Student: The target is a rhodanese-related sulfurtransferase from Bacteroidota, possibly just one domain of it, and the binder is a nanobody.

Target: MMKIFDFFNVKKSYENVSADTFKKLFNEHPKAVILDVRTNEEFKQGAIKGAINLDLIGGTFKQEIVKMDKAKTYFVYCRSGNRSGQACKMMGDLDFKNLYNLSGGIMSSTF

Starting nanobody: QVQLQESGGGLVQAGGSLRLSCAASGNTSRIRLMGWYRQAPGKEREFVAAIWKDGDTSYADSVKGRFTISRDNAKNTVYLQMNSLKPEDTAVYYCASNPRQYWGQGTQVTVSS

Here is the predicted structure of the unmutated complex.
Amino acid sequence: MMKIFDFFNVKKSYENVSADTFKKLFNEHPKAVILDVRTNEEFKQGAIKGAINLDLIGGTFKQEIVKMDKAKTYFVYCRSGNRSGQACKMMGDLDFKNLYNLSGGIMSSTF
Amino acid sequence: QVQLQESGGGLVQAGGSLRLSCAASGNTSRIRLMGWYRQAPGKEREFVAAIWKDGDTSYADSVKGRFTISRDNAKNTVYLQMNSLKPEDTAVYYCASNPRQYWGQGTQVTVSS
């Protein structure tokens, strides 16, 4: 039986981080990968410099993520943080080791 | 724990076909993804194909159009149909399941020219 306290302390394979923390951590990890899980149209209209676009909903994400190096550090974002949170859960299921989700998405700050 | 048992490997002529099977047993309800990796002599293990719990599939570029992954949910078994085999497909093929990445012991596939 899951107690109310245990429910809110569900272990996650990724960390939700603020825009300021996201920027700081990315600067500390020069070989890390930025994943933009928005649609390709959203990506073309403006993206974090150096990001790789893997559309979560369009199926590109699932096809490519199984091929990627799971030991690298990944910074994952979308517009608001919701799609990227789901992407991080899926990557955690694939045993990716170091995952950060941009809380509030690209909307949360200037990048 | 999850145990994975591969079968179906062997020797085949170039252009031929083989079908690999991987049966999962143990705590299979937590499996989200099952798939195949391969390792040729002197090379690193590389991704081949995977099938997600919802039925979506993923393939390495080198096998697209030649290999098909499928599953039988009732048997907790995945299959890899390998058509148009090339000598370059020669490797030990490993079944894997995620999360916690359990592995089978591998099955040898040898494609002669």
């Amino acid at each position: 039986m899951m107690k109310i306290f245990d429910f809110f302390n569900v272990k996650k394979s990724y960390e939700n981080v603020s825009a300021d923390t996201f920027k700081k951590l990315f600067n500390e990890h020069p070989k890390a990968v930025i994943l933009d899980v928005r649609t390709n149209e959203e990506f073309k209209q403006g993206a974090i410099k150096g990001a790789i676009n893997l559309d979560l909903i369009g199926g590109t994400f699932k096809q490519e993520i199984v091929k990627m190096d799971k030991a690298k550090t990944y910074f994952v974002y979308c517009r608001s943080g919701n799609r990227s949170g789901q992407a991080c859960k899926m990557m955690g299921d694939l045993d990716f080791k170091n995952l950060y989700n941009l809380s509030g998405g690209i909307m949360s700050s200037t990048f | 724990q999850v145990q994975l048992q591969e079968s179906g490997g062997g020797l085949v002529q170039a252009g031929g076909s083989l079908r690999l099977s991987c049966a999962a047993s143990g705590n299979t309800s937590r499996i989200r993804l099952m798939g195949w990796y391969r390792q040729a002599p002197g090379k690193e293990r590389e991704f081949v194909a995977a099938i997600w719990k919802d039925g979506d599939t993923s393939y390495a570029d080198s096998v697209k159009g030649r290999f098909t992954i499928s599953r039988d949910n009732a048997k907790n078994t995945v299959y890899l149909q390998m058509n148009s085999l090339k000598p370059e497909d020669t490797a030990v093929y490993y079944c894997a399941s995620n999360p916690r990445q359990y592995w089978g012991q591998g099955t040898q596939v040898t494609v002669s020219s």

Where do they meet?

Tutor: On a patch of helices and neighbouring loops, spanning target residues 62 to 70 and 90 to 96. Numbering runs sequentially along each chain, without an antibody scheme. All structures and outcomes here are computed predictions, with no binding measured. Each mutant is compared with the working design, the best so far.

Student: Binder Arg32 in CDR1 rests against target Asp93, while Ser58 in CDR2 contacts target Gln63 and hydrogen-bonds to the Lys62 backbone. Does Arg32Lys with Ser58Asn leave binding unchanged?

Tutor: No, predicted binding drops sharply, and no reliable pose emerges. Asparagine may fit poorly where the small serine reaches the backbone, but neither replacement is isolated.

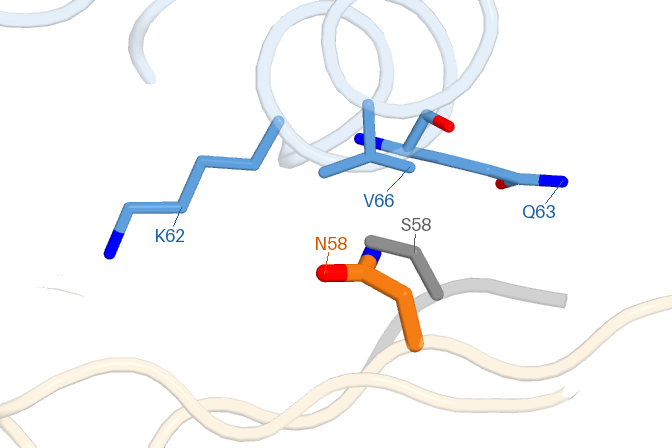
Ser58Asn near target Lys62, Gln63 and Val66, with the old side chain gray, the new one orange and target residues blue. Dashes in these pictures mark polar contacts in a single prediction; some don't hold up in repeat predictions, and the text doesn't count them.

Student: Trp52 in CDR2 lies against target Lys62, Val66, Met90 and Leu94. Is binding preserved, improved or reduced following Trp52Met?

Tutor: Greatly reduced in the prediction, with no dependable placement. Methionine is hydrophobic too, but probably cannot cover this patch as the broad, rigid indole does.

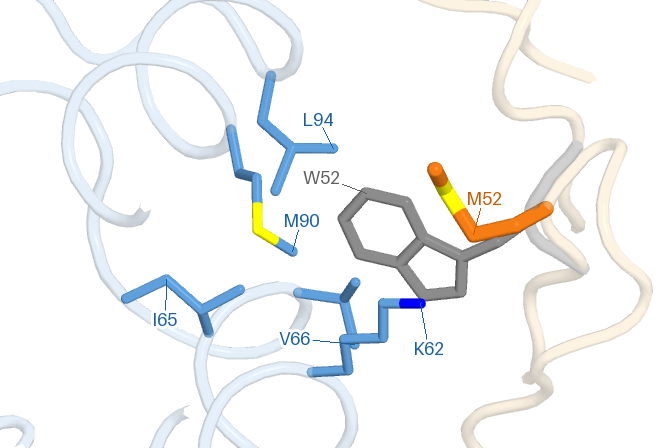
Trp52Met overlaid on the earlier pose, among target Lys62, Val66, Met90 and Leu94.

Student: Arg100 in CDR3 hydrogen-bonds through its backbone to target Asp95, and Ser58 bonds to target Lys62. Would Ser58Gly with Arg100Ser mature affinity?

Tutor: No, predicted affinity erodes badly, and the pose is uncertain. Glycine removes the hydroxyl at 58, a plausible cost, though either replacement could be responsible.

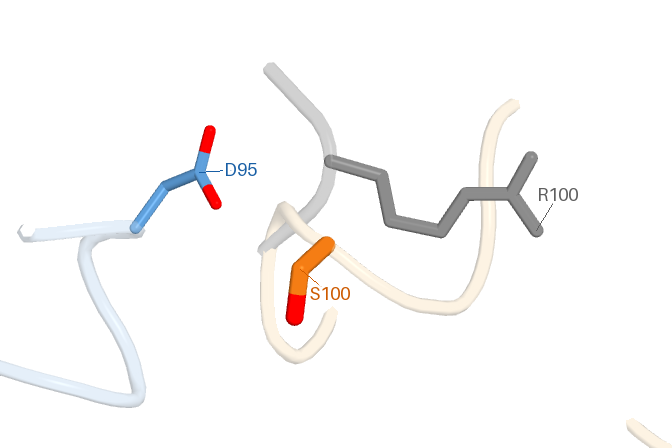
Arg100Ser beside target Asp95.

Student: Asn98 in CDR3 touches target Leu94 and hydrogen-bonds to Asp95. What is predicted for Asn98Met together with Trp52Asp, at the tryptophan's hydrophobic patch?

Tutor: Complex formation is strongly disfavoured, with no convincing arrangement. A short, charged aspartate seems ill suited to that patch, and methionine lacks asparagine's hydrogen-bonding amide.

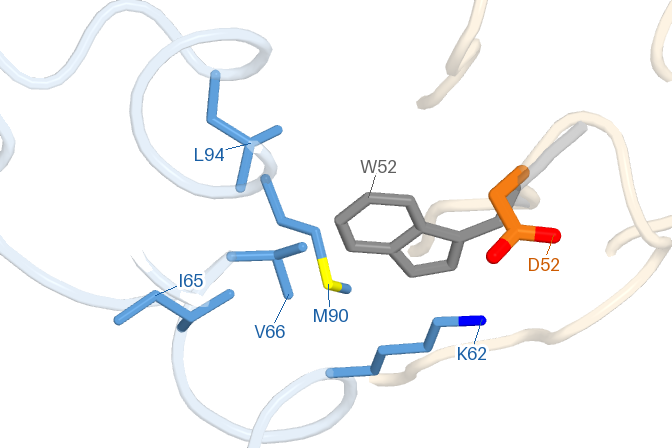
Trp52Asp placed on the earlier pose, facing target Lys62, Val66, Met90 and Leu94.

Student: Pro99 in CDR3 leans on target Asp93, next to Arg100's bond with target Asp95. How would you classify Pro99Phe with Arg100Ile?

Tutor: As strongly affinity-reducing in the model, which finds no trustworthy pose. Two bulky hydrophobic replacements might reshape the loop, but the cause stays open.

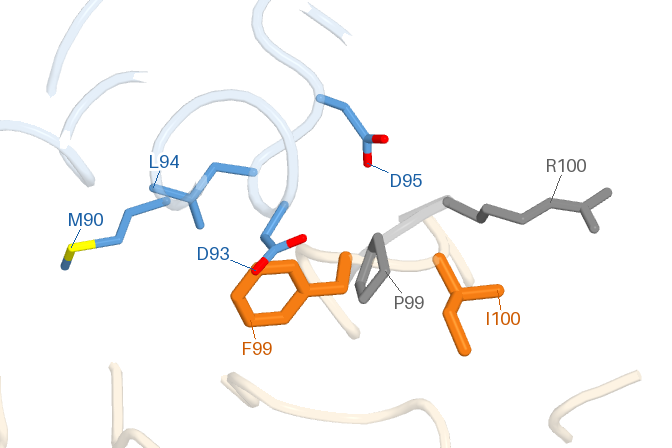
Pro99Phe and Arg100Ile overlaid on the earlier pose, near target Asp93, Leu94 and Asp95.

Student: Asp56 in CDR2 packs against target Lys62 and forms a salt bridge with it. Does Asp56Arg leave binding unchanged when joined by Arg100Gly, beside target Asp95?

Tutor: No, predicted binding falls steeply, and the placement is unreliable. Arginine at 56 would face a like charge, a likely penalty, while glycine's share is unknown.

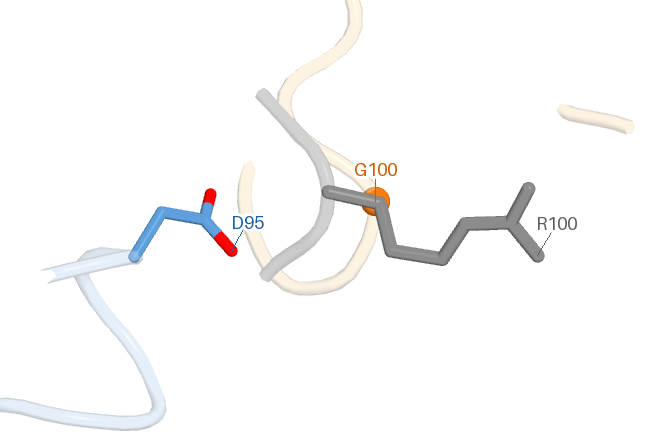
Arg100Gly placed on the earlier pose, beside target Asp95.

Student: How does binding fare with Asp56Tyr and Pro99Lys, at the contacts with target Lys62 and Asp93 respectively?

Tutor: It is predicted to be reduced, without a settled pose. Tyrosine cannot supply the salt bridge, which may explain some of the loss.

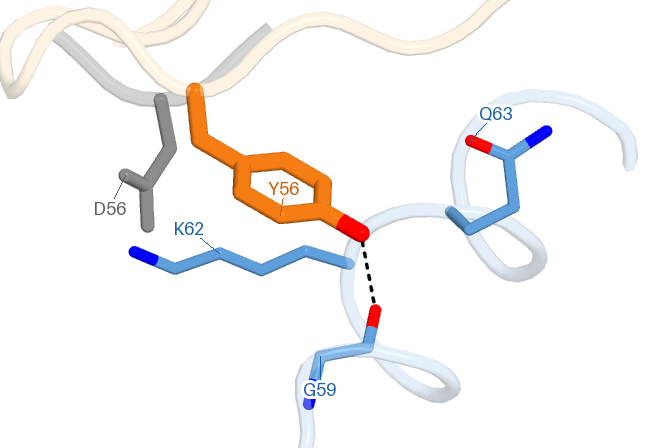
Asp56Tyr near target Gly59, Lys62 and Gln63.

Student: Also in CDR2, Asp54 forms a salt bridge with target Lys62, and Tyr59 makes backbone hydrogen bonds to target Gln63 and Lys67. Would Asp54Ser with Tyr59Asp mature affinity?

Tutor: No, modelled affinity erodes, and the pose is doubtful. A negative charge moves away from its lysine partner, but this pair cannot show whether that is the cause.

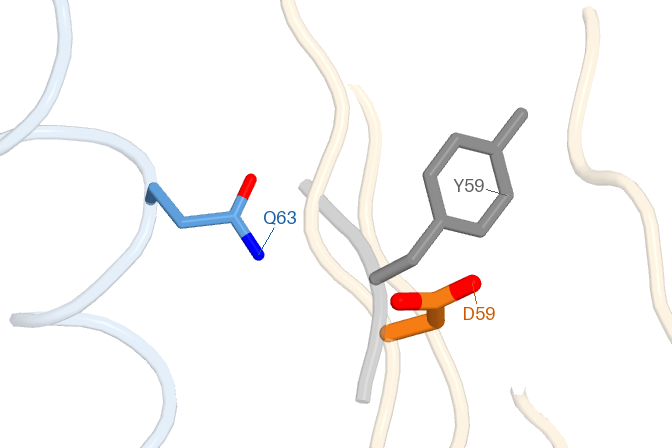
Tyr59Asp beside target Gln63.

Student: Then predict the outcome of Asp54Ser alone, at that same salt bridge.

Tutor: Complex formation is predicted to be disfavoured. Serine only grazes target Lys62, and the bridge is gone. This replacement suffices for a loss, suggesting that the charge pairing matters.

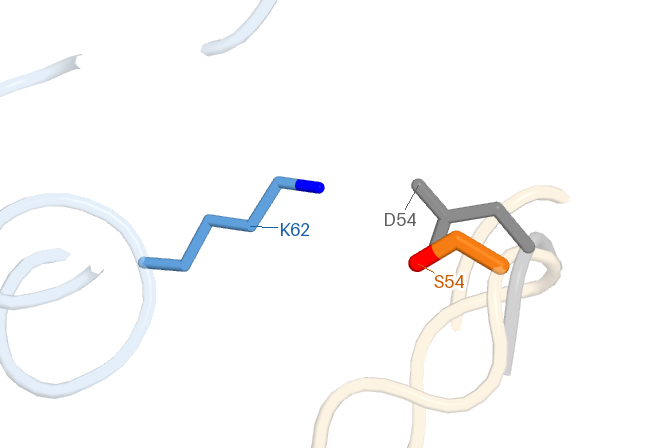
Asp54Ser beside target Lys62.

Student: And how would you classify Asp54Asn, again opposite target Lys62?

Tutor: Affinity-reducing, by prediction, with no secure pose. Asparagine keeps roughly aspartate's shape without its charge, so both single replacements point to a need for the carboxylate.

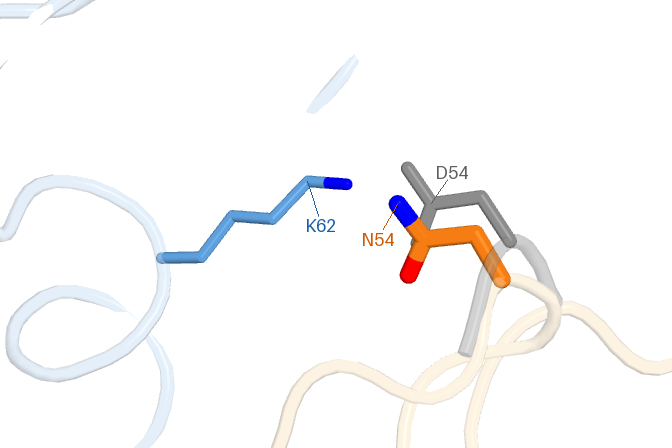
Asp54Asn beside target Lys62.

Student: Thr57 in CDR2 only brushes target Gln63, while Ser58 bonds to the target's Lys62 backbone. Does Thr57Ala with Ser58Gly leave binding unchanged?

Tutor: No, computed binding goes far down, and the complex is poorly defined. Both mutants containing Ser58Gly lose heavily, casting suspicion on the missing hydroxyl without isolating it.

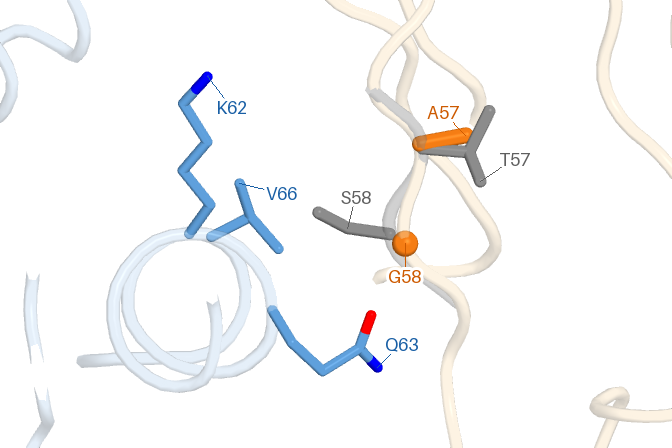
Thr57Ala and Ser58Gly overlaid on the earlier pose, near target Lys62, Gln63 and Val66.

Student: Take Ser58 and Pro99, against target Lys62 and Asp93 respectively. Is binding preserved, improved or reduced following Ser58Tyr with Pro99Leu?

Tutor: Reduced, says the model, and it offers no firm pose. Tyrosine may be too large for serine's place, which leaves leucine's effect unclear.

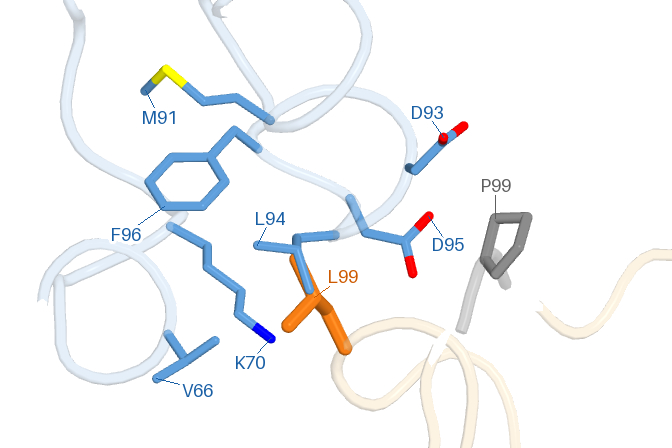
Pro99Leu placed on the earlier pose, near target Val66, Lys70, Asp93, Leu94 and Phe96.

Student: Would Thr57Leu with Pro99Met mature affinity? The old residues skim target Gln63 and rest on target Asp93, respectively.

Tutor: Yes, predicted affinity improves, and this becomes the working design. Leu57 still hardly meets Gln63, but Met99 nestles against target Ile65, Val66, Lys70, Leu94 and Phe96, with a backbone hydrogen bond to Lys70. Its flexible side chain plausibly suits this largely hydrophobic pocket, though it is never tested alone.

Elsewhere, binder Arg32 gains contact with target Met90, and binder Lys64 no longer sits near the like-charged target Lys67. Hydrogen bonds from binder Tyr59 to target Lys67 and binder Asn98 to target Asp95 disappear.

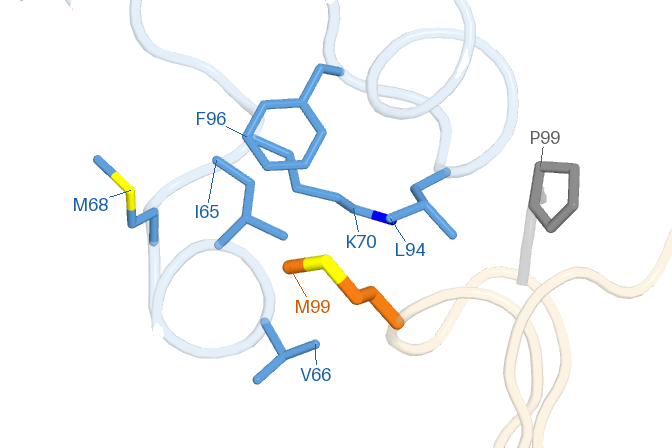
Pro99Met, with the old binder laid onto the new pose, among target Ile65, Val66, Lys70, Leu94 and Phe96.

Student: Trp52 now contacts target Ile65 as well as Lys62, Val66, Met90 and Leu94. What is predicted for Trp52Tyr?

Tutor: Complex formation is heavily disfavoured, with no credible pose. Aromaticity alone appears insufficient, perhaps because tyrosine is smaller and brings a hydroxyl to a greasy surface.

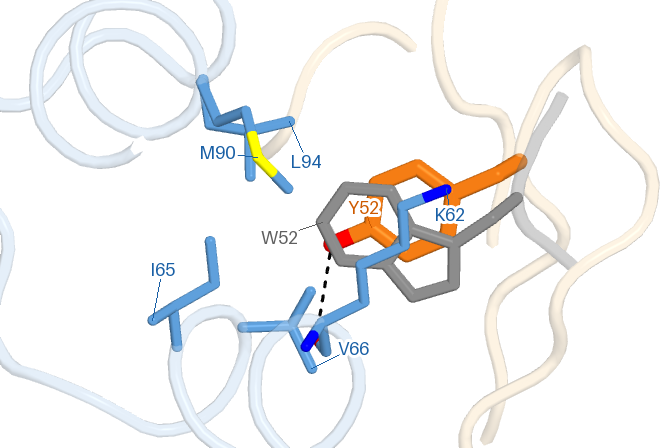
Trp52Tyr among target Lys62, Ile65, Val66, Met90 and Leu94.

Student: Classify Trp52Ser with Leu57Lys, where tryptophan covers that patch and leucine just grazes target Gln63.

Tutor: Strongly affinity-reducing in the prediction, with the placement unresolved. Serine would leave the patch mostly uncovered, consistent with the other losses at 52. Lysine's contribution cannot be separated.

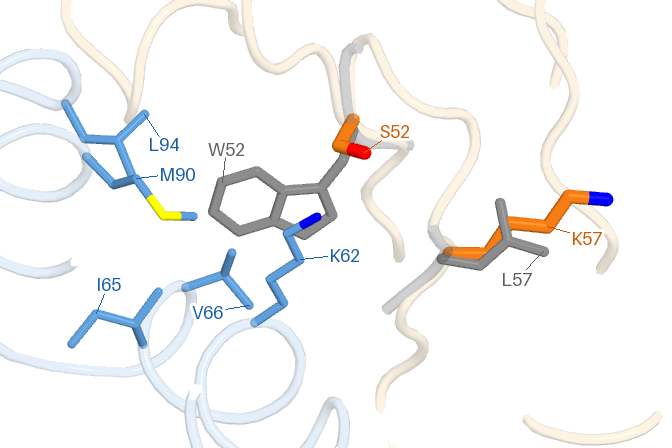
Trp52Ser and Leu57Lys overlaid on the earlier pose, with target Lys62, Val66, Met90 and Leu94.

Student: Arg32 now lies against target Met90 and Asp93, forming a salt bridge with the latter. Gln101 in CDR3 lightly touches target Lys70, Asp93 and Asp95. Does Arg32Lys with Gln101Asp leave binding unchanged?

Tutor: No, predicted binding goes up, and both replacements join the working design. Asp101 forms a salt bridge with target Lys70, while Lys32 keeps only faint contact with Asp93, and binder Met99 loses target Ile65. The new bridge may outweigh those losses, although neither replacement is isolated.

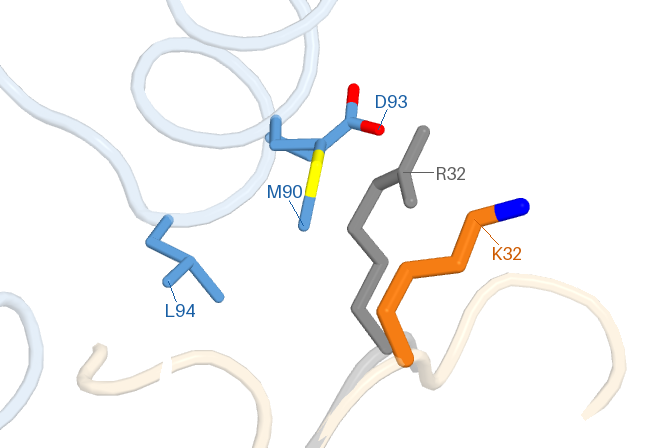
Arg32Lys near target Met90, Asp93 and Leu94.

Student: Arg100 now only skims target Lys70. Is binding preserved, improved or reduced following Arg100Gly alone?

Tutor: Improved in the model, so it is carried forward. Gly100 also scarcely touches Lys70, but binder Asn98 gains a backbone hydrogen bond to that lysine. Glycine may let the loop settle, and it removes a positive charge near Lys70. Its earlier loss came alongside Asp56Arg and with a different CDR3, so the results need not conflict.

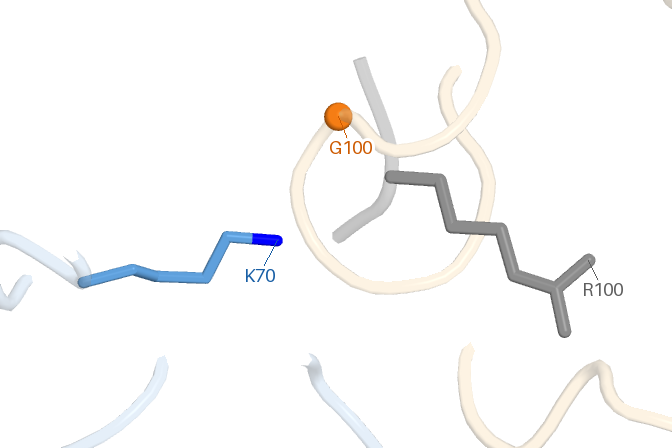
Arg100Gly beside target Lys70.

Student: Which design is best overall?

Tutor: That one, carrying Arg32Lys, Thr57Leu, Pro99Met, Arg100Gly and Gln101Asp. It is predicted to bind far better than the start, with a confidently modelled interface.

Final nanobody: QVQLQESGGGLVQAGGSLRLSCAASGNTSRIKLMGWYRQAPGKEREFVAAIWKDGDLSYADSVKGRFTISRDNAKNTVYLQMNSLKPEDTAVYYCASNMGDYWGQGTQVTVSS

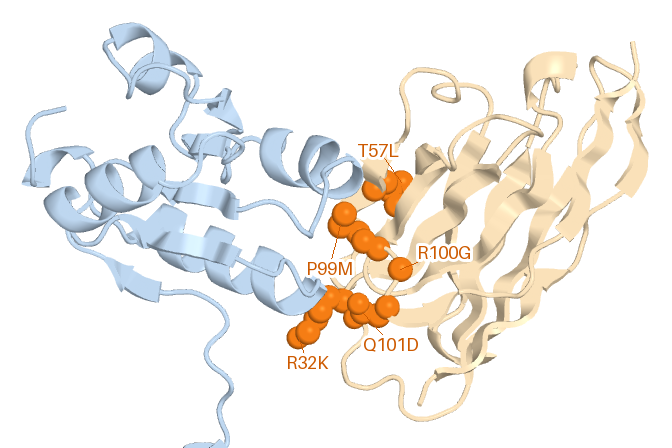
The final complex, with the target pale blue, the binder pale orange and side chains that differ from the start as orange spheres.

Student: So what does this target want from a binder?

Tutor: The predictions favour hydrophobic packing flanked by acidic partners for its lysines. Binder Trp52 covers target Ile65, Val66 and Leu94, and Met99 reaches the same residues plus Phe96. Binder Leu33 and framework Phe47 add packing, though neither is varied.

On one side, binder Asp54 and Asp56 pair with target Lys62, and little Ser58 bonds to its backbone. On the other, binder Asp101 pairs with target Lys70 despite lying near target Asp95, while the backbones of Asn98 and Met99 bond to that lysine, with glycine favoured at 100.

The clearest things to avoid are shrinking Trp52 and neutralising Asp54. Replacing Asp56 or Ser58 also looks costly in the predictions, although that evidence comes only from paired replacements.